# Side-chain swaps in a minibinder against a bacterial NTP pyrophosphohydrolase

The starting design is a 64-residue minibinder with two helices, set against a bacterial NTP pyrophosphohydrolase. Every structure and binding outcome here comes from a model, and none has been measured.

Target sequence: MEENYIKRIRSLVGNEYIMVNATAVVIVNDSGEVLLEKRSDNNLWGLPGGLMELNETIKEAAIREVKEETNLDVCLTRFIGVFSNPFMRWKELDYAKVFTFAFTAKVIGGELKINDHESLEMKYFAYEELPPLHSIDTIEIIEQYYNFNKIMIEGEIYDG

Starting design: MREIYRELENLLREFRRFRERVREWLNVKNKKERKRQRSMLRLRAQYLFYELRDFIEYIRRFRR

This is the structural model for those sequences.
Amino acid sequence: MEENYIKRIRSLVGNEYIMVNATAVVIVNDSGEVLLEKRSDNNLWGLPGGLMELNETIKEAAIREVKEETNLDVCLTRFIGVFSNPFMRWKELDYAKVFTFAFTAKVIGGELKINDHESLEMKYFAYEELPPLHSIDTIEIIEQYYNFNKIMIEGEIYDG
Amino acid sequence: MREIYRELENLLREFRRFRERVREWLNVKNKKERKRQRSMLRLRAQYLFYELRDFIEYIRRFRR
């Protein structure tokens, strides 16, 4: 049984500063409230998503992560943009620059439930009542969804 | 050692970005848009607060 990509890389390089890729997905209900999950590692909230594996496309990773964490089947509807977290130090062993590809999605099946031991709680939040978020890229992704309608790159609107 | 400087530079960069968002918000004329952007300013402030708390813990470990 092969280890996942991030575990394999860490076994080879230890605590070196590395770059990784992730996905994040904005799912809203009919009231326009966004689905968030409370993270077990820091008790802060984030979007469904996670690190990519080598054997999948970006879109496949986004859909897989949503299914794994929430049990929802989704189709991606719009590309929000690319975001980066220039330094992560929640734990000294996790020093990495994370590039996140963000999408909106529509639920096409499944029933919302906590599927992943790493999630403490999942809930839809109204925009004005958003809880503390775990990362700057999560803030910027949500900012793009509610305040802009153009592709965003690392917090800035990209107009090609 | 050099890591503490890197952490400080990251914090400074994020505070500068926060200031820029405040300046943008002050120039927004539409009342609804201004309210929506205020919510994002609160979230950015909360993020910075938690980053500073983490920085304090980093310094504590560094002394021992």

The binder's second helix lies along the target's stretch from Tyr127 to Asn147, presenting Met40, Leu43 and Tyr47. Its first helix reaches target Phe87 and Arg89 through Glu7, and target Glu140 and Glu143 through Arg17 and Arg21. Each design is compared with the reference, the best design up to that point.

## R17Y and M40V

Problem: Rate R17Y and M40V together as a change to the binder.

Solution: Very harmful to predicted binding. In the reference, Arg17 forms a salt bridge with target Glu140, and Met40 rests against target Tyr127 and Glu143. Tyrosine lacks the charge and valine the reach, and the model no longer settles on a placement. Either swap could be responsible.

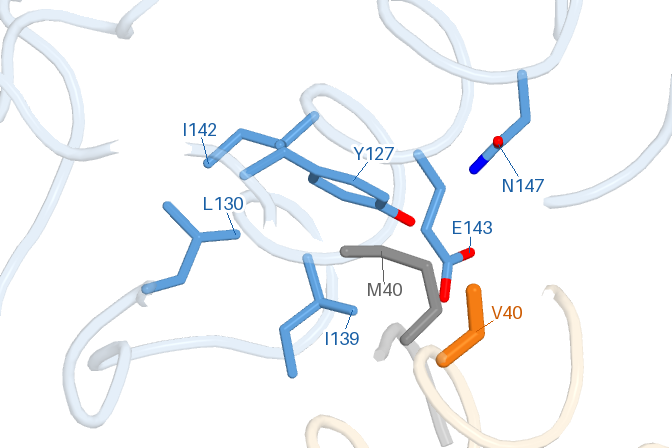
M40V near target Tyr127, Ile139 and Glu143, with the old side chain gray, the new one orange and target residues blue. The close-ups each come from a single predicted structure, whose polar contacts are dashed; the text counts only contacts that most of the models share.

## E3A

Problem: Give me a call on E3A, early in the first helix: keep, cut or indifferent?

Solution: Keep; predicted binding improves. Glu3 only grazes target Tyr95, whereas Ala3 nestles against both Tyr95 and Phe87. A small nonpolar group probably suits these aromatic rings better than a carboxylate. The new reference carries E3A.

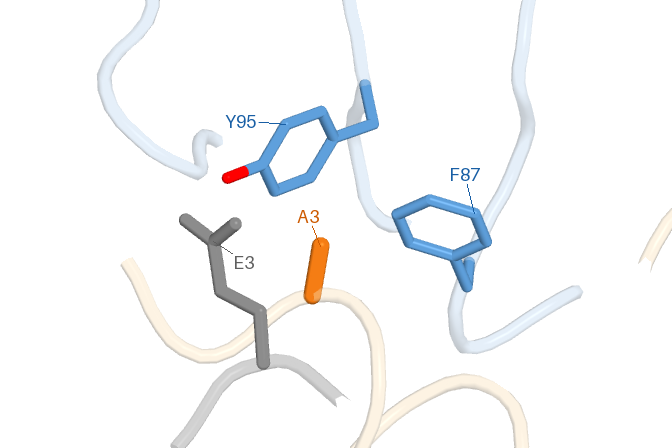
E3A beside target Phe87 and Tyr95.

## Y47H

Problem: Would Y47H, in the second helix, be expected to raise or lower binding?

Solution: Lower it, most likely. Histidine touches the same target residues as tyrosine: Ser135, Ile136 and Ile139. Its smaller, more polar ring probably covers the isoleucines less well. Binder Leu43 also loses contact with target Leu133 and Ile139.

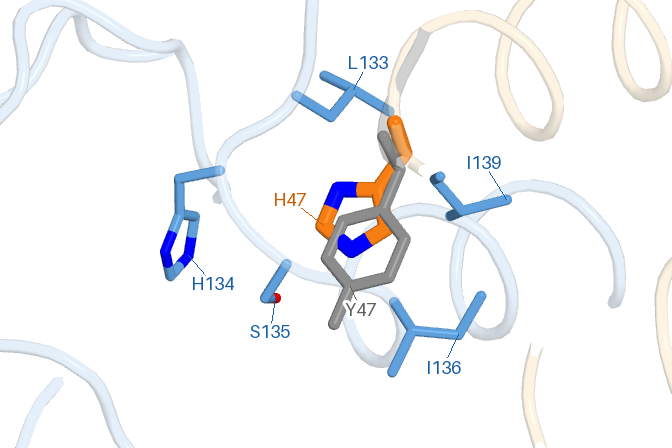
Y47H beside target Ser135, Ile136 and Ile139.

## R21Y

Problem: How does R21Y, in the first helix, rate?

Solution: Harmful, the model predicts. Arg21 pairs with target Glu143 and hydrogen-bonds to the backbone of target Gly155, while Tyr21 merely brushes target Glu140. Binder Arg44 also loses its salt bridge to Glu140. The bulky ring may fit poorly at this acidic edge.

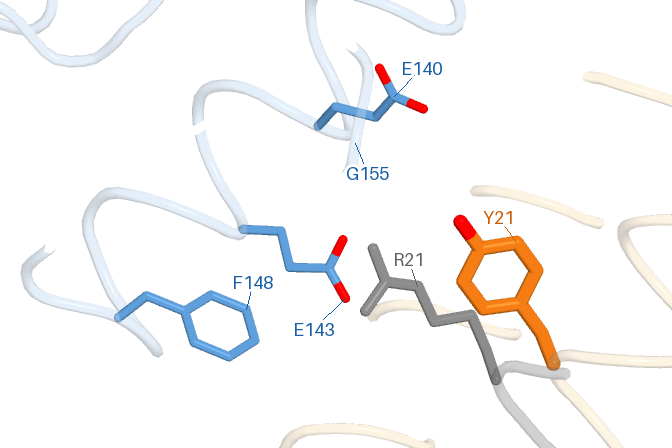
R21Y near target Glu140, Glu143 and Gly155.

## R36K and L43Y

Problem: R36K with L43Y, both in the second helix: keep, cut or indifferent?

Solution: Cut; predicted binding falls sharply. Arg36 lies against target Tyr127 and Asn147, and Leu43 sits among target Leu130, Leu133 and Ile139. The variant has no dependable placement. Tyrosine may be too large for that hydrophobic spot, though its effect cannot be separated from the lysine's.

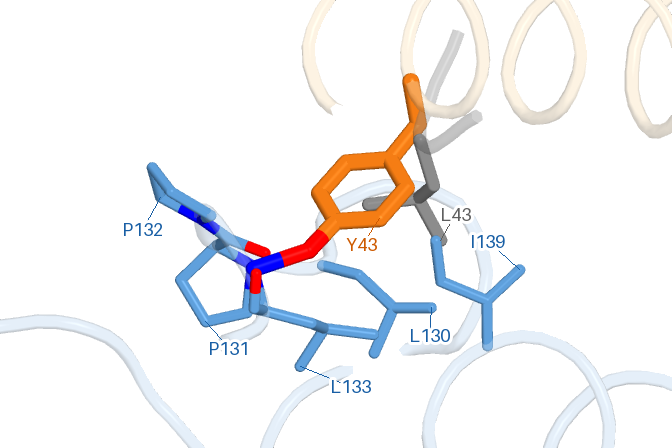
L43Y among target Leu130, Leu133 and Ile139.

## R36N and L43K

Problem: Relative to the reference, should R36N with L43K raise or lower binding?

Solution: Lower it greatly, by the model's account, which again leaves the binder's position uncertain. Lys43 would bring a charge among the target's leucines and isoleucine, and Asn36 has less reach toward target Tyr127 and Asn147 than arginine. Both are plausible causes.

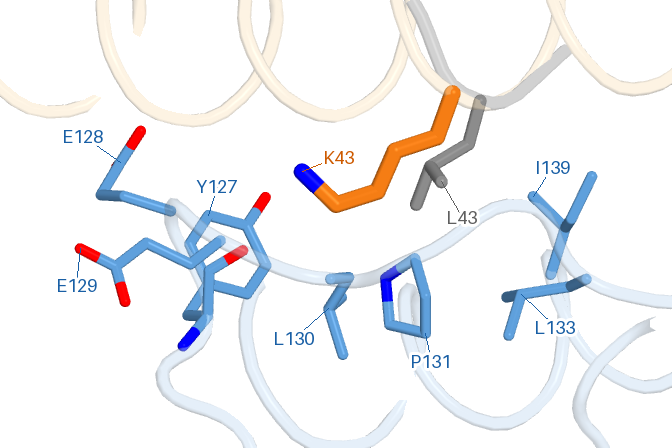
L43K near target Leu130, Leu133 and Ile139, with the two designs superimposed.

## R21H

Problem: Rate R21H as a modification to binding.

Solution: Neutral, most likely, so the reference stands. His21 gives up arginine's links to target Glu143 and Gly155, and binder Arg44 again loses its bridge to target Glu140. Those losses alone therefore seem not to explain the cost of R21Y.

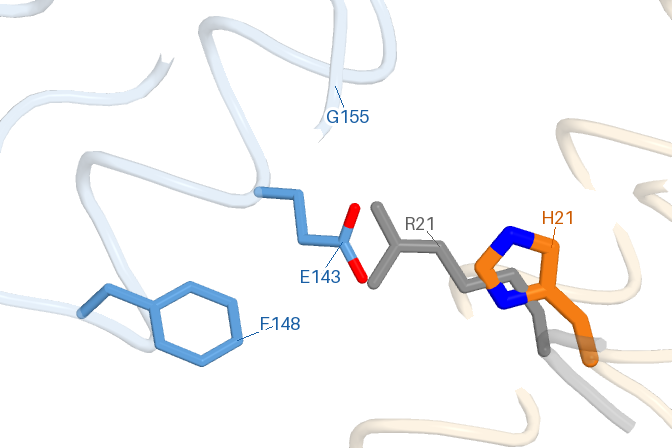
R21H near target Glu143, Phe148 and Gly155.

## S39V

Problem: What is the call on S39V, in the second helix?

Solution: Keep; computed binding improves. Ser39 touches target Tyr127 and, in the reference, hydrogen-bonds to target Glu128. Valine forfeits that bond but keeps the ring contact, and its larger nonpolar surface probably covers the tyrosine better. S39V joins E3A in the reference.

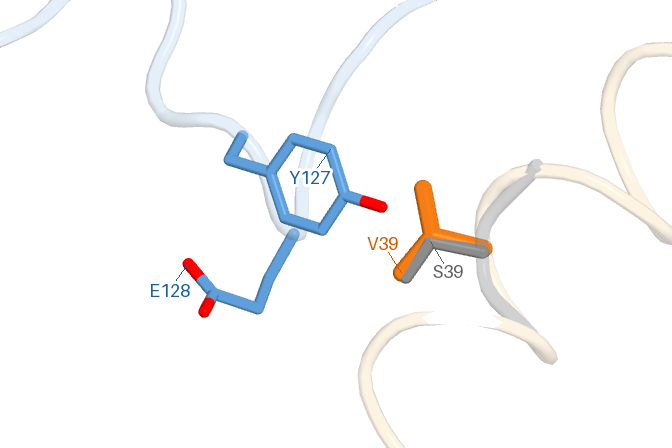
S39V beside target Tyr127 and Glu128.

## R17Y and Q46V

Problem: Would R17Y with Q46V be expected to raise or lower binding?

Solution: Lower it, most likely. Tyr17 trades the salt bridge with target Glu140 for a hydrogen bond to the backbone of target Gly155. Val46 touches target Pro132 as glutamine does, but binder Tyr50 leaves that proline and binder Arg21 parts from target Glu143. Weaker charge pairing may matter, but neither swap is tested alone.

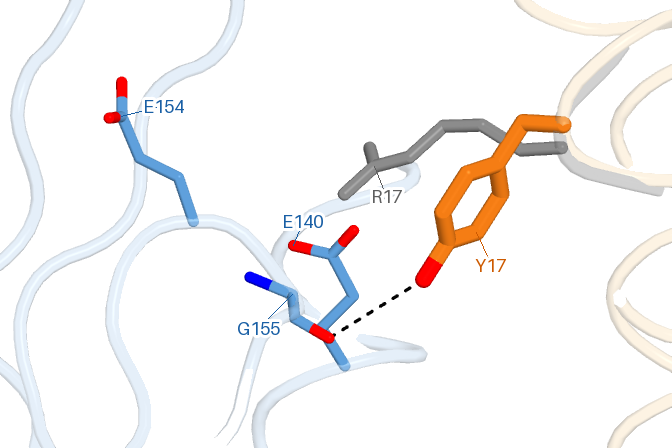
R17Y near target Glu140, Glu154 and Gly155.

## M40K

Problem: How does M40K rate on its own?

Solution: Very harmful in the prediction. Met40 spans target Tyr127 and Glu143. Lys40 retains only Tyr127, and the binder shifts to another placement. Despite the nearby glutamate, this position appears to need a long, uncharged side chain, which would also fit the design containing M40V.

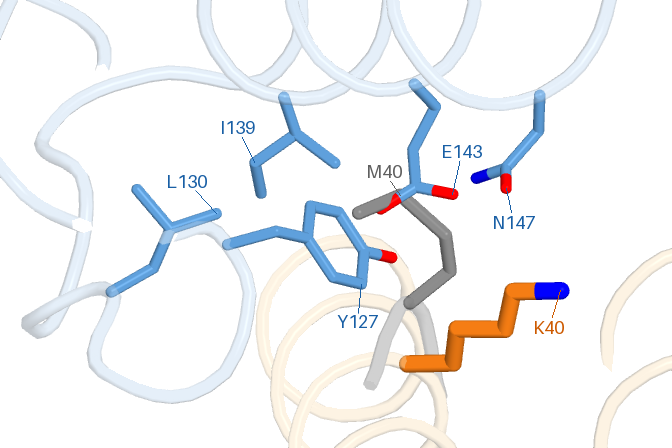
M40K near target Tyr127, Ile139 and Glu143.

## E7Q and F55W

Problem: E7Q in the first helix with F55W in the second: keep, cut or indifferent?

Solution: Keep; modelled binding improves. Gln7 stays against target Phe87 and replaces glutamate's salt bridge to target Arg89 with a hydrogen bond. Neither phenylalanine nor tryptophan at binder position 55 holds a lasting contact with the target. The contacts do not explain the gain or assign it to either swap, and both enter the reference.

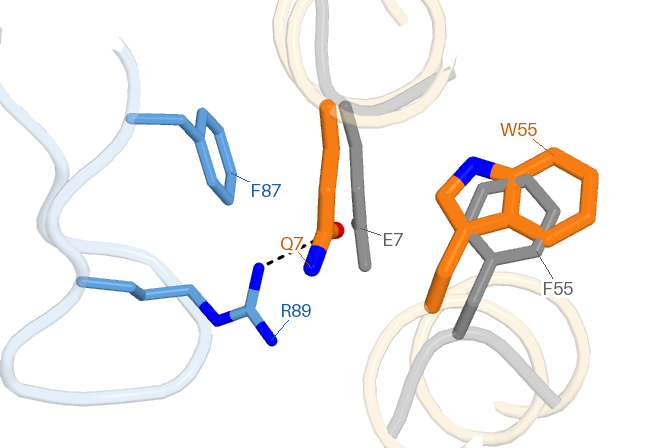
E7Q and F55W, shown with target Phe87 and Arg89.

## Y47R

Problem: Relative to the reference, would Y47R raise or lower binding?

Solution: It is predicted to lower it greatly. Arg47 still touches target Ile136 and Ile139 and gains a salt bridge with target Glu140, but it leaves target Ser135 and the binder sits differently. The charge pair apparently cannot replace a broad ring over the isoleucines.

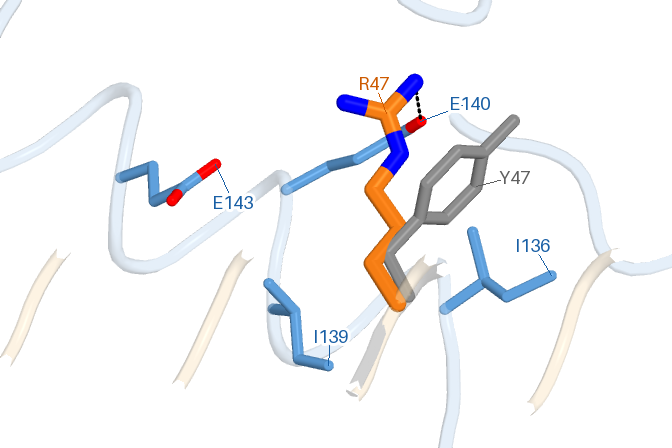
Y47R near target Ile136, Ile139 and Glu140, with the two designs superimposed.

## Y47H and R61K

Problem: Rate Y47H combined with R61K, near the binder's end.

Solution: Harmful, most likely. Lys61 preserves arginine's salt bridge with target Glu92. His47 keeps tyrosine's neighbors, while binder Arg44 slips off target Ile139. Since Y47H alone also lowers predicted binding, the histidine is the likelier cause.

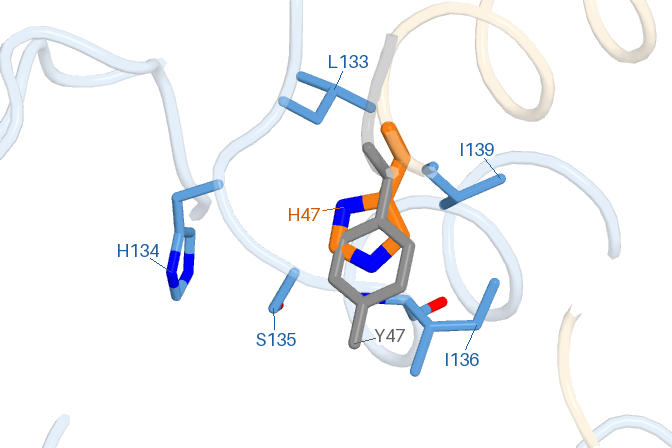
Y47H with target Ser135, Ile136 and Ile139.

## R21N

Problem: Give me a call on R21N.

Solution: Indifferent; predicted binding is about flat, and the reference is unchanged. The short asparagine loses the salt bridge with target Glu143 and finds no regular partner. That bridge seems dispensable, perhaps because water competes for it.

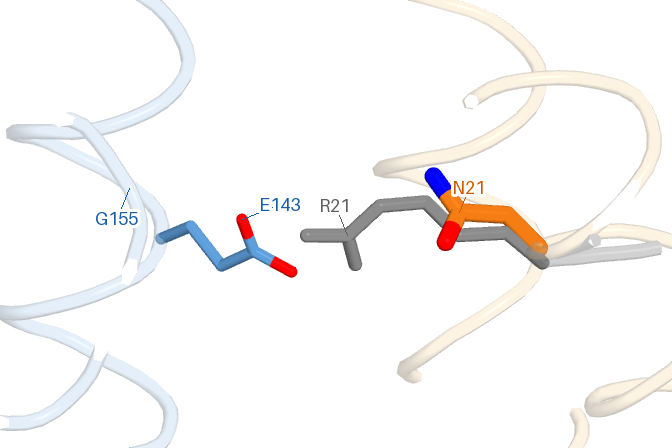
R21N near target Glu143 and Gly155.

## V39A

Problem: Would V39A be expected to raise or lower binding?

Solution: Lower it, most likely. Alanine still touches target Tyr127 but offers the ring less surface. With both serine and alanine trailing valine, nonpolar bulk is the probable advantage here.

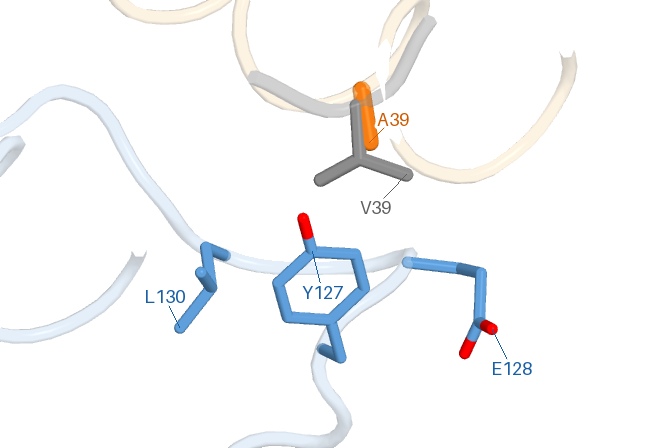
V39A near target Tyr127, Glu128 and Leu130.

## R2M

Problem: How does R2M, at the start of the first helix, rate?

Solution: Neutral, according to the model, and it is not carried forward. Arg2 pairs with target Glu16, whereas Met2 only skims target Tyr95. A salt bridge this near the chain's end probably contributes little.

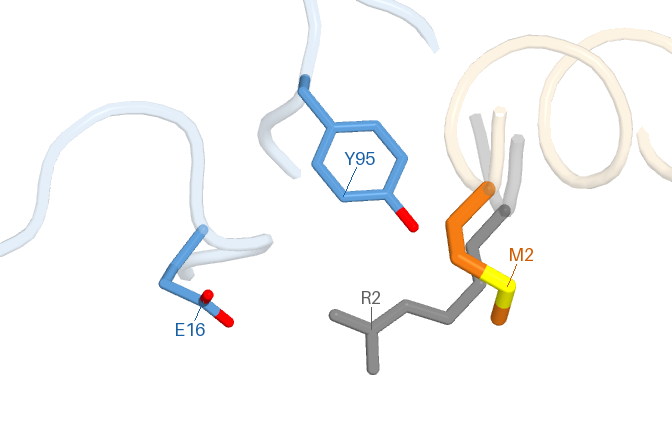
R2M near target Glu16 and Tyr95.

## R21H on the current reference

Problem: With S39V, E7Q and F55W now present, is R21H a keep, a cut or indifferent?

Solution: Indifferent; computed binding hardly moves, and the reference stays. Histidine again drops the bridge to target Glu143 without replacing it, while binder Arg44 gains contact with target Ile136. Position 21 seems to tolerate smaller polar residues.

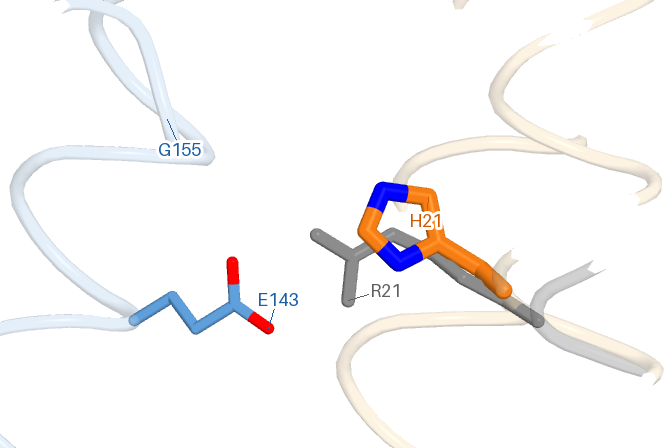
R21H near target Glu143 and Gly155.

## The resulting design

The best design carries E3A, E7Q, S39V and F55W. It is predicted to bind far better than the start, and the model is confident in its interface.

Final design: MRAIYRQLENLLREFRRFRERVREWLNVKNKKERKRQRVMLRLRAQYLFYELRDWIEYIRRFRR

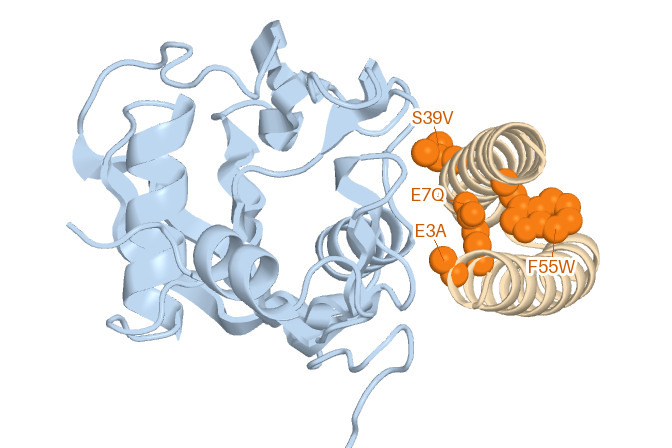
The final complex, with the target pale blue, the binder pale orange and the side chains that differ from the start as orange spheres.

## What this target wants from a binder

The predictions favor a nonpolar core on the binder's second helix: Val39 against target Tyr127, the long, uncharged Met40 beside it, and the broad ring of Tyr47 over target Ile136 and Ile139. Leu43 fills the spot formed by target Leu130, Leu133 and Ile139. It and Arg36 look worth preserving, although they are only ever changed together.

On the first helix, the predictions favor a small nonpolar residue at position 3, against target Phe87 and Tyr95. Gln7 and Trp55 are supported only as a pair. Arg17, opposite target Glu140, is the cautious choice, while the salt bridges from binder positions 2 and 21 appear optional.

The changes to avoid, by these predictions, are a positive charge at binder position 40 or 47, histidine at 47, a smaller residue at 39 and tyrosine at 21.